Fitting a helical minibinder to an iron-sulfur cluster biogenesis protein

The starting design is a 75-residue minibinder that lays its third and fourth helices across strands and loops of its target, an FeS cluster biogenesis domain-containing protein from Bacillaceae. All structures and binding effects here are computed and would need experiments to confirm them.

Target sequence: MDVRIKHAAAQELKKYEYNENEGVRIEAVFVGSCSIYAEHYLKIDEEHEDDDCFGIEGIPVLVSKESQKHLHNRITLDFNSTMGFKLSSDEEVYRYNLKLERV

Starting binder: SRRLRRFLRLARRFRRGQIGPEELRREVRRFIREFRRDPPSAREKREFVEVAQRYANLFAEIRPDLYELMEFLWN

Predicted complex (target, then binder):
């Protein structure tokens, strides 16, 4: 998996404090009851055993192997101070207005 | 704001089945034209994006049209 963090997003992520085992989790959850798409989250969270960890501009980014099943191979995180975080691939935007939440 | 109230009413009518996806698409494109003429404030952008993303999550059929609106506002 290829994870890209645009400059504006990297700067915003650096404003938060991270404990020793924490990173920025990009999560994709398939919603199998009433939805035909995945839900997407952006979280400060501890690393889990099923995570792949990507060091990007000094930021540990966590994506579980399960989440990767619902994401394209190349994903991009961008940020706009008015509209929040944007998660996309080369093919589609997954979500606008993502908020970074602490677990 | 008056524009946000119109957007909320549009979204509610769609959710209740009172309008279809074609009418919603036309109305969303009307909002984009209005925003070109009378640009939204930062606050109005935030409010629109919050509502549009919520409805895009719930209704896949109109997600592309709502994402067109949000991409317009992003730029």

From helix 3, the binder's Val49 rests against the target's Met83 and Asn97, and its Gln53 hydrogen-bonds to the backbone of target Tyr96. Helix 4 gathers Tyr67, Met70 and Glu71 around that same tyrosine and sets Trp74 on a neighboring patch of strand.

Trial 1 is Ala42Glu in helix 3, where the alanine only grazes the target's loop residue Thr82. After this mutation, the binder is predicted to show a gain in affinity over its parent, the best design so far. The glutamate hydrogen-bonds to Thr82, probably because it offers both the reach and the acceptor atoms that alanine lacks. Glu42 is carried forward.

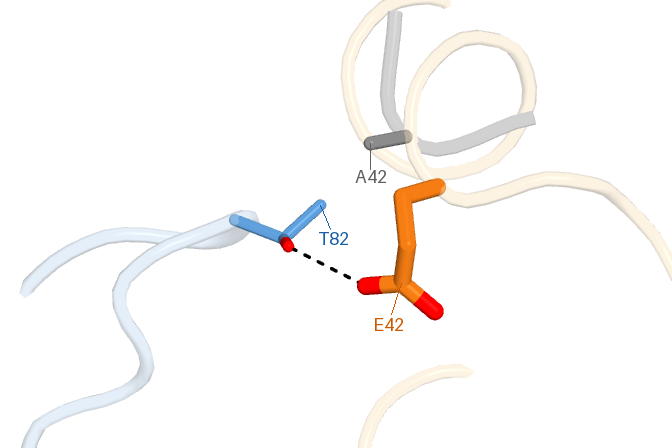
Ala42Glu beside target Thr82, with the old side chain in gray, the new one in orange and the target in blue. Here and below, any dashes link polar atoms that lie close in one sampled model; the discussion ignores those that don't recur across predictions.

Trial 2, Glu42Gly, replaces the glutamate that now bonds to target Thr82. The prediction classes it as affinity-reducing. Glycine hardly meets the threonine, so the missing hydrogen bond is a likely cause, and its flexibility may also loosen the helix. The parent keeps Glu42.

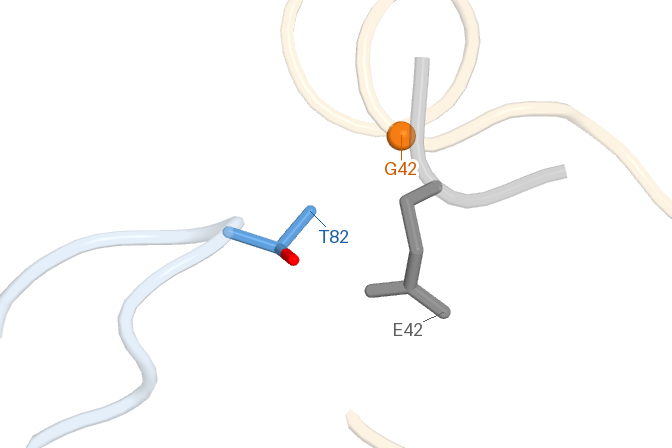
Glu42Gly next to target Thr82.

Trial 3 is Met70Leu in helix 4, where the methionine leans on target Tyr96. In the model, this mutation seems favorable to binding. Leucine keeps the Tyr96 contact and adds one with target Met83, suggesting that its forked tip fits the space between these two hydrophobic side chains. Leu70 joins the parent.

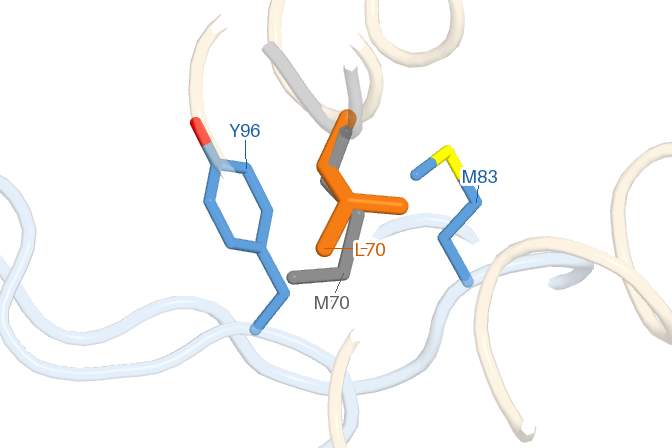
Met70Leu with target Met83 and Tyr96.

Trial 4, Trp74Gln, changes a residue that lies against the target's Asp78, Phe79, Asn80, Met83, Lys86 and Tyr96. The expectation is that it greatly weakens binding. The variant cannot be placed reliably on the target, so its contacts are unknown. A slim polar amide presumably cannot replace the broad surface of an indole ring, and Trp74 stays.

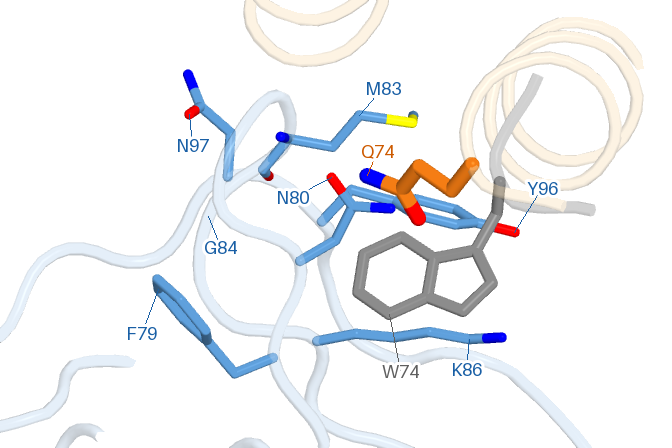
Trp74Gln laid onto the parent's pose, with target residues including Phe79, Asn80, Met83, Lys86 and Tyr96.

Trial 5 is Arg46Lys, at an arginine that only brushes target Thr82 in this comparison. The variant is predicted to keep roughly the same affinity. Lysine makes equally light contact and carries the same charge, so the target probably sees little difference. The parent retains Arg46.

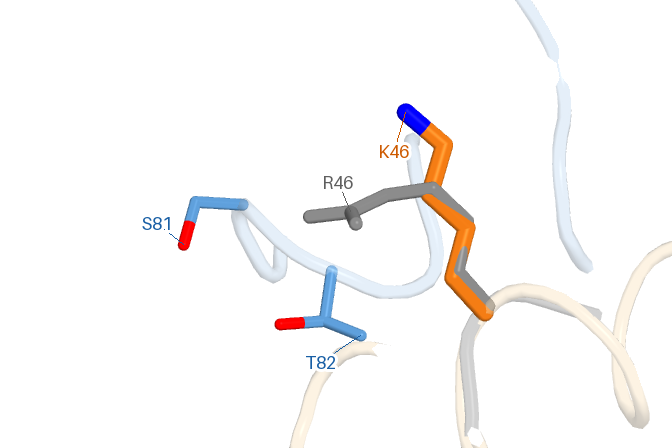
Arg46Lys near target Ser81 and Thr82.

Trial 6, Leu70Ile, swaps the leucine touching target Met83 and Tyr96 for its isomer. The computed result is a large loss in affinity relative to the parent. Isoleucine reaches only Tyr96, and although binder Lys45 now meets Met83, binder Glu71 loses its backbone hydrogen bond to Tyr96. Isoleucine branches right next to the backbone, which may both suit the helix less and put the bulk where it fits poorly.

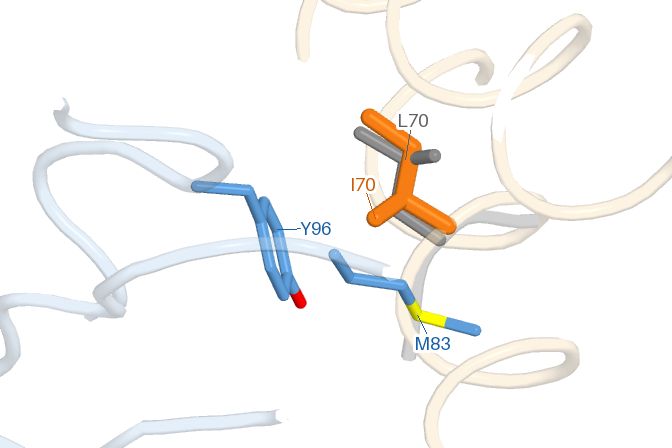
Leu70Ile with target Met83 and Tyr96.

Trial 7, Glu42Thr, returns to the hydrogen-bond partner of target Thr82. Its predicted class is affinity-reducing. The new threonine touches Thr82 without bonding to it, and the backbone bond from binder Glu71 to target Tyr96 also disappears. Of the residues tried at position 42, only glutamate bonds to Thr82, which plausibly explains its advantage. It remains in place.

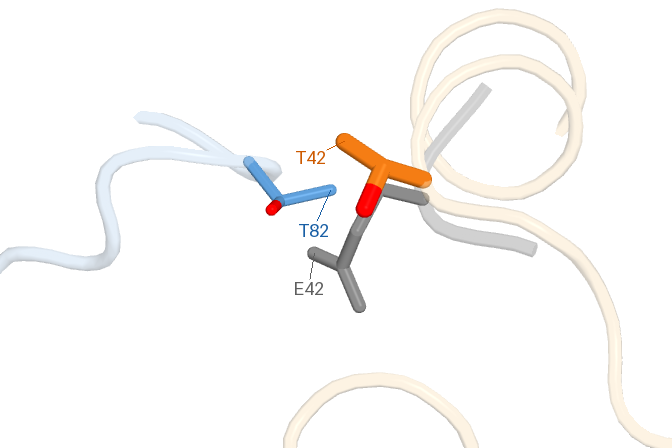
Glu42Thr beside target Thr82.

Trial 8 is Glu50Ser in helix 3, where the glutamate skims target Asn97. As modelled, the change seems inconsequential for binding. Serine is just as marginal a neighbor to Asn97, suggesting that neither side chain contributes much there. The mutation is not kept.

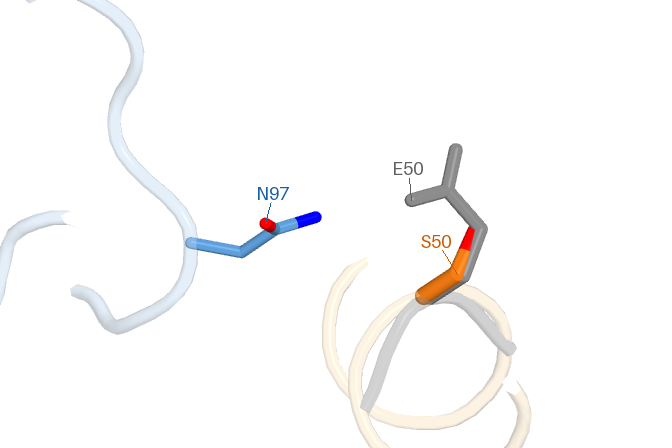
Glu50Ser near target Asn97.

Trial 9, Val49His, alters the valine nestled against target Met83 and Asn97. The forecast is that it sharply weakens binding. No dependable bound arrangement emerges, so any explanation is tentative, but a larger, more polar ring may not fit where the compact valine sits. Val49 stays.

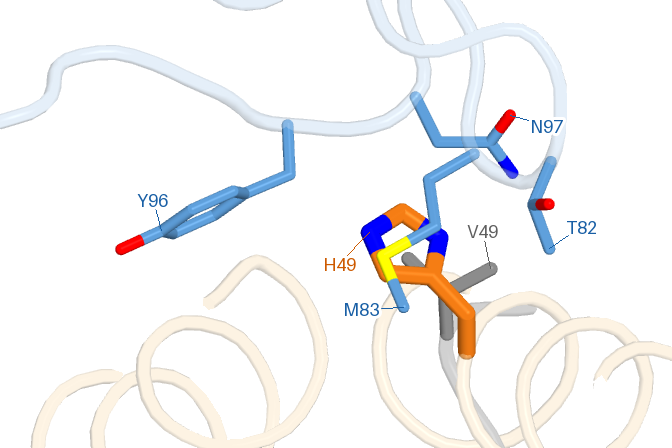
Val49His with target Thr82, Met83, Tyr96 and Asn97.

Trial 10, Arg54Glu, reverses the charge of a helix 3 residue that has no lasting contact with the target. The variant gains predicted affinity. Glutamate makes no lasting contact either, so the contacts do not explain the result. A better charge balance on this arginine-rich binder is one possibility. Glu54 enters the parent alongside Glu42 and Leu70.

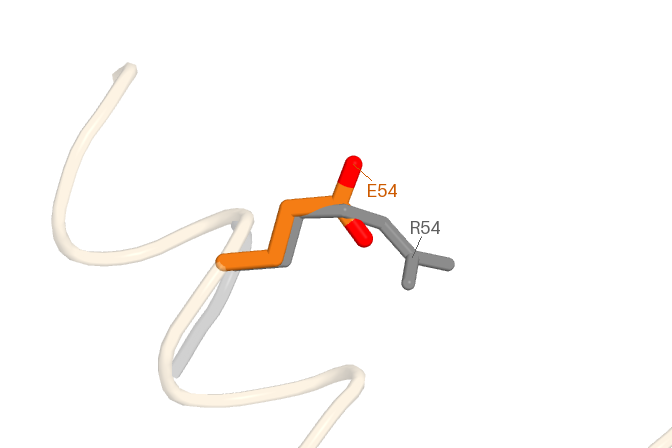
Arg54Glu, with no target residue close enough to draw.

Trial 11, Leu70Met, puts the original methionine in place of the leucine that spans target Met83 and Tyr96. After this reversal, the binder is expected to show a loss in affinity. Methionine touches Tyr96 alone, while binder Arg63 picks up a contact with target Tyr37. This agrees with trials 3 and 6: leucine, which is retained, appears to be preferred because it reaches both partners.

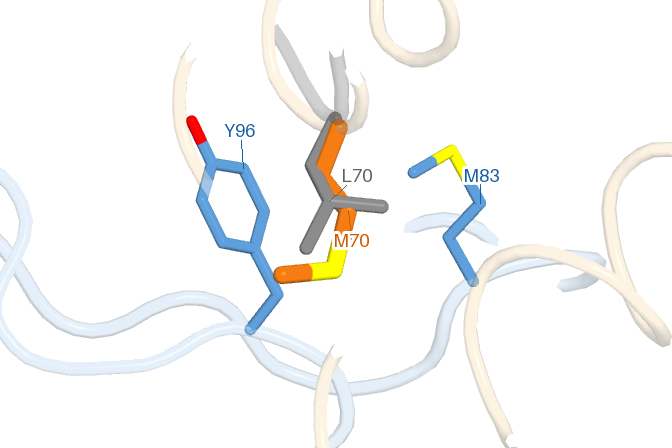
Leu70Met with target Met83 and Tyr96.

Trial 12, Val49Ala, shortens the side chain resting on target Met83 and Asn97. The calculation puts it among the affinity-reducing mutations. Alanine still meets Met83 but not Asn97, and binder Leu70 slips off Met83, though Arg63 again finds target Tyr37. Together with the histidine result, this suggests a site sized for something like valine, which the parent keeps.

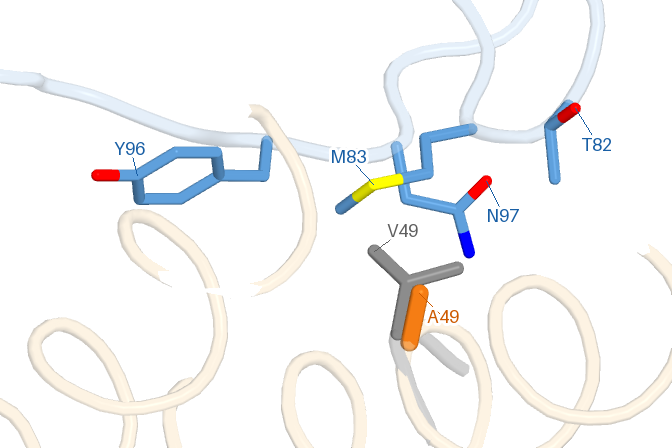
Val49Ala with target Thr82, Met83, Tyr96 and Asn97.

Trial 13 is Glu71Arg in helix 4, where the glutamate forms a salt bridge with target Lys86 and hydrogen bonds with target Tyr96. In the prediction, it seems unfavorable to binding. Arginine gives up those bonds and scarcely reaches Tyr96, while the contact between binder Arg63 and target Tyr37 reappears. The lost bonds and a positive charge near Lys86 are the likely costs. Glu71 stays.

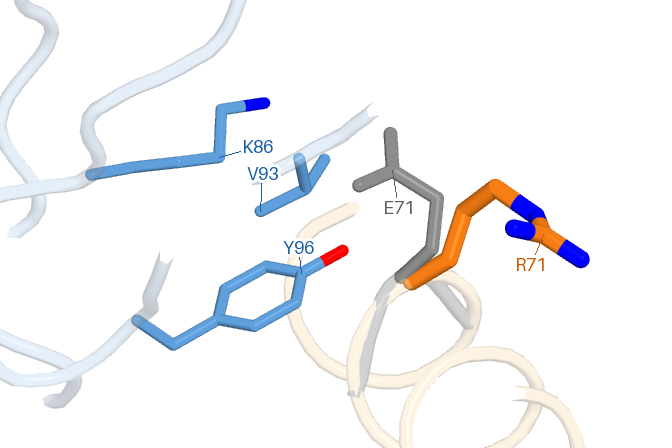
Glu71Arg with target Lys86, Val93 and Tyr96.

Trial 14, Ala60Tyr, places a large ring where alanine lightly touches the target's loop residue Ser35. The estimate is that it leaves binding about unchanged. The tyrosine settles against target Tyr37, which also gains hydrogen bonds from binder Asn57 and Arg63, plus packing from the latter. The cost of ordering these groups and stripping their water may cancel the benefit, but the contacts alone do not account for the tie. The parent keeps Ala60.

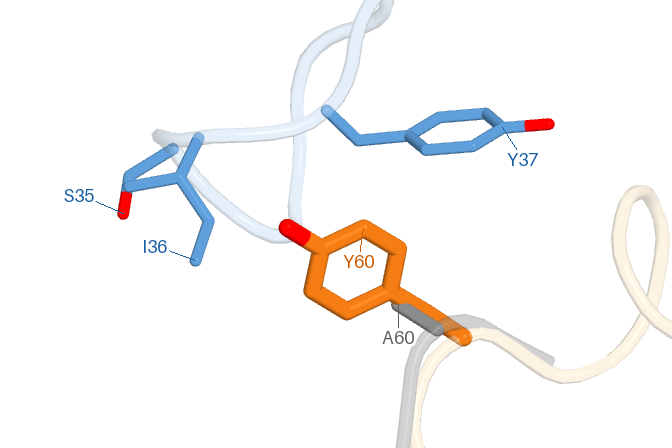
Ala60Tyr with target Ser35, Ile36 and Tyr37.

Trial 15 is Tyr67Ala. This helix 4 tyrosine lies across target Val93, Tyr94 and Tyr96, bonding to the backbone of Tyr94 and, through its own backbone, to Tyr96. The variant loses a great deal of predicted affinity. Alanine retains only a faint touch on Tyr96, binder Leu70 loses target Met83, and binder Arg63 gains target Tyr37. The ring probably both grips the strand and helps seat the helix, and it is kept.

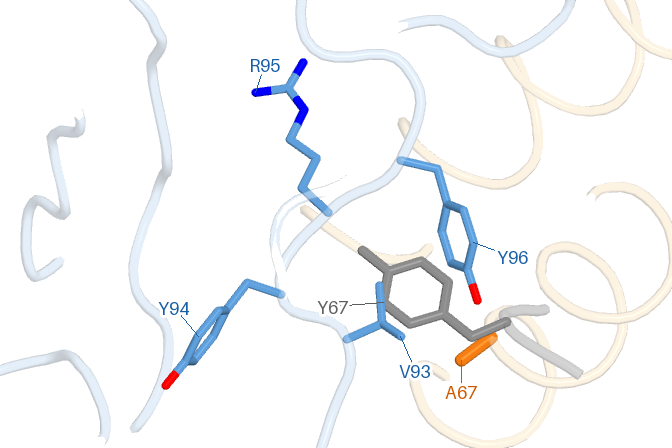
Tyr67Ala with target Val93, Tyr94, Arg95 and Tyr96.

Trial 16, Gln53Glu, adds a charge to a residue that runs along target Arg95, Tyr96 and Asn97 and bonds to the Tyr96 backbone. The binder is predicted to show a loss in affinity relative to the parent. Glutamate holds on to Tyr96 and forms a salt bridge with Arg95, but leaves Asn97, and binder Tyr67 trades packing on target Tyr94 for Arg95. The salt bridge may not repay that shift or the cost of partly burying a charge. Gln53 remains.

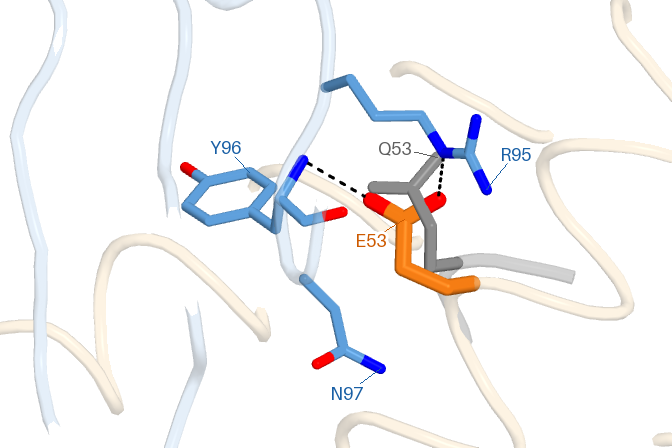
Gln53Glu with target Arg95, Tyr96 and Asn97.

The best design overall is Ala42Glu + Met70Leu + Arg54Glu, the parent since trial 10. It is predicted to bind far better than the starting design, and its interface is modelled with confidence.

Final binder: SRRLRRFLRLARRFRRGQIGPEELRREVRRFIREFRRDPPSEREKREFVEVAQEYANLFAEIRPDLYELLEFLWN

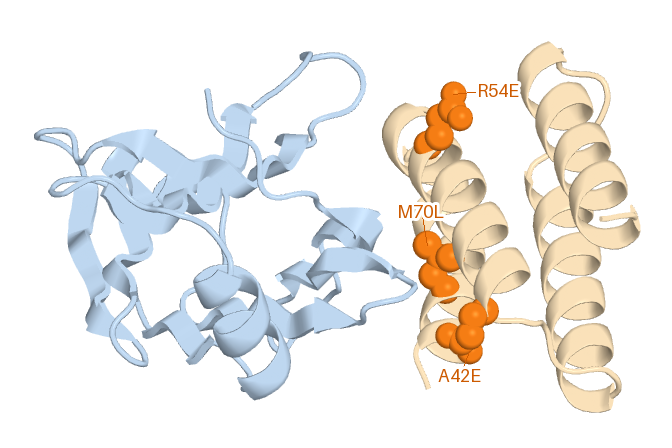
The whole final complex, with the target in pale blue, the binder in pale orange and the side chains of Glu42, Leu70 and Glu54 as orange spheres.

The predictions favor a binder that fits closely around the target's Met83 and Tyr96. Large aromatic side chains appear to anchor it, with Tyr67 along target residues 93 to 96 and Trp74 over the patch that includes target Phe79 and Lys86. Beside them, exact hydrophobic shape matters: valine is preferred at binder position 49, and leucine at 70. The favored polar residues are Glu71 facing target Lys86 and Tyr96, a neutral Gln53 at the Tyr96 backbone, and Glu42 reaching target Thr82. Glutamate is also preferred to arginine at position 54, for reasons the contacts leave open.

The same predictions argue against trading either aromatic anchor for a smaller residue, putting histidine or alanine at 49, using isoleucine or methionine at 70, shortening Glu42, making 71 positive or making 53 negative. Binder positions 46, 50 and 60 tolerate the mutations tried without a predicted gain, so added contacts at the rim are no guarantee of a better design.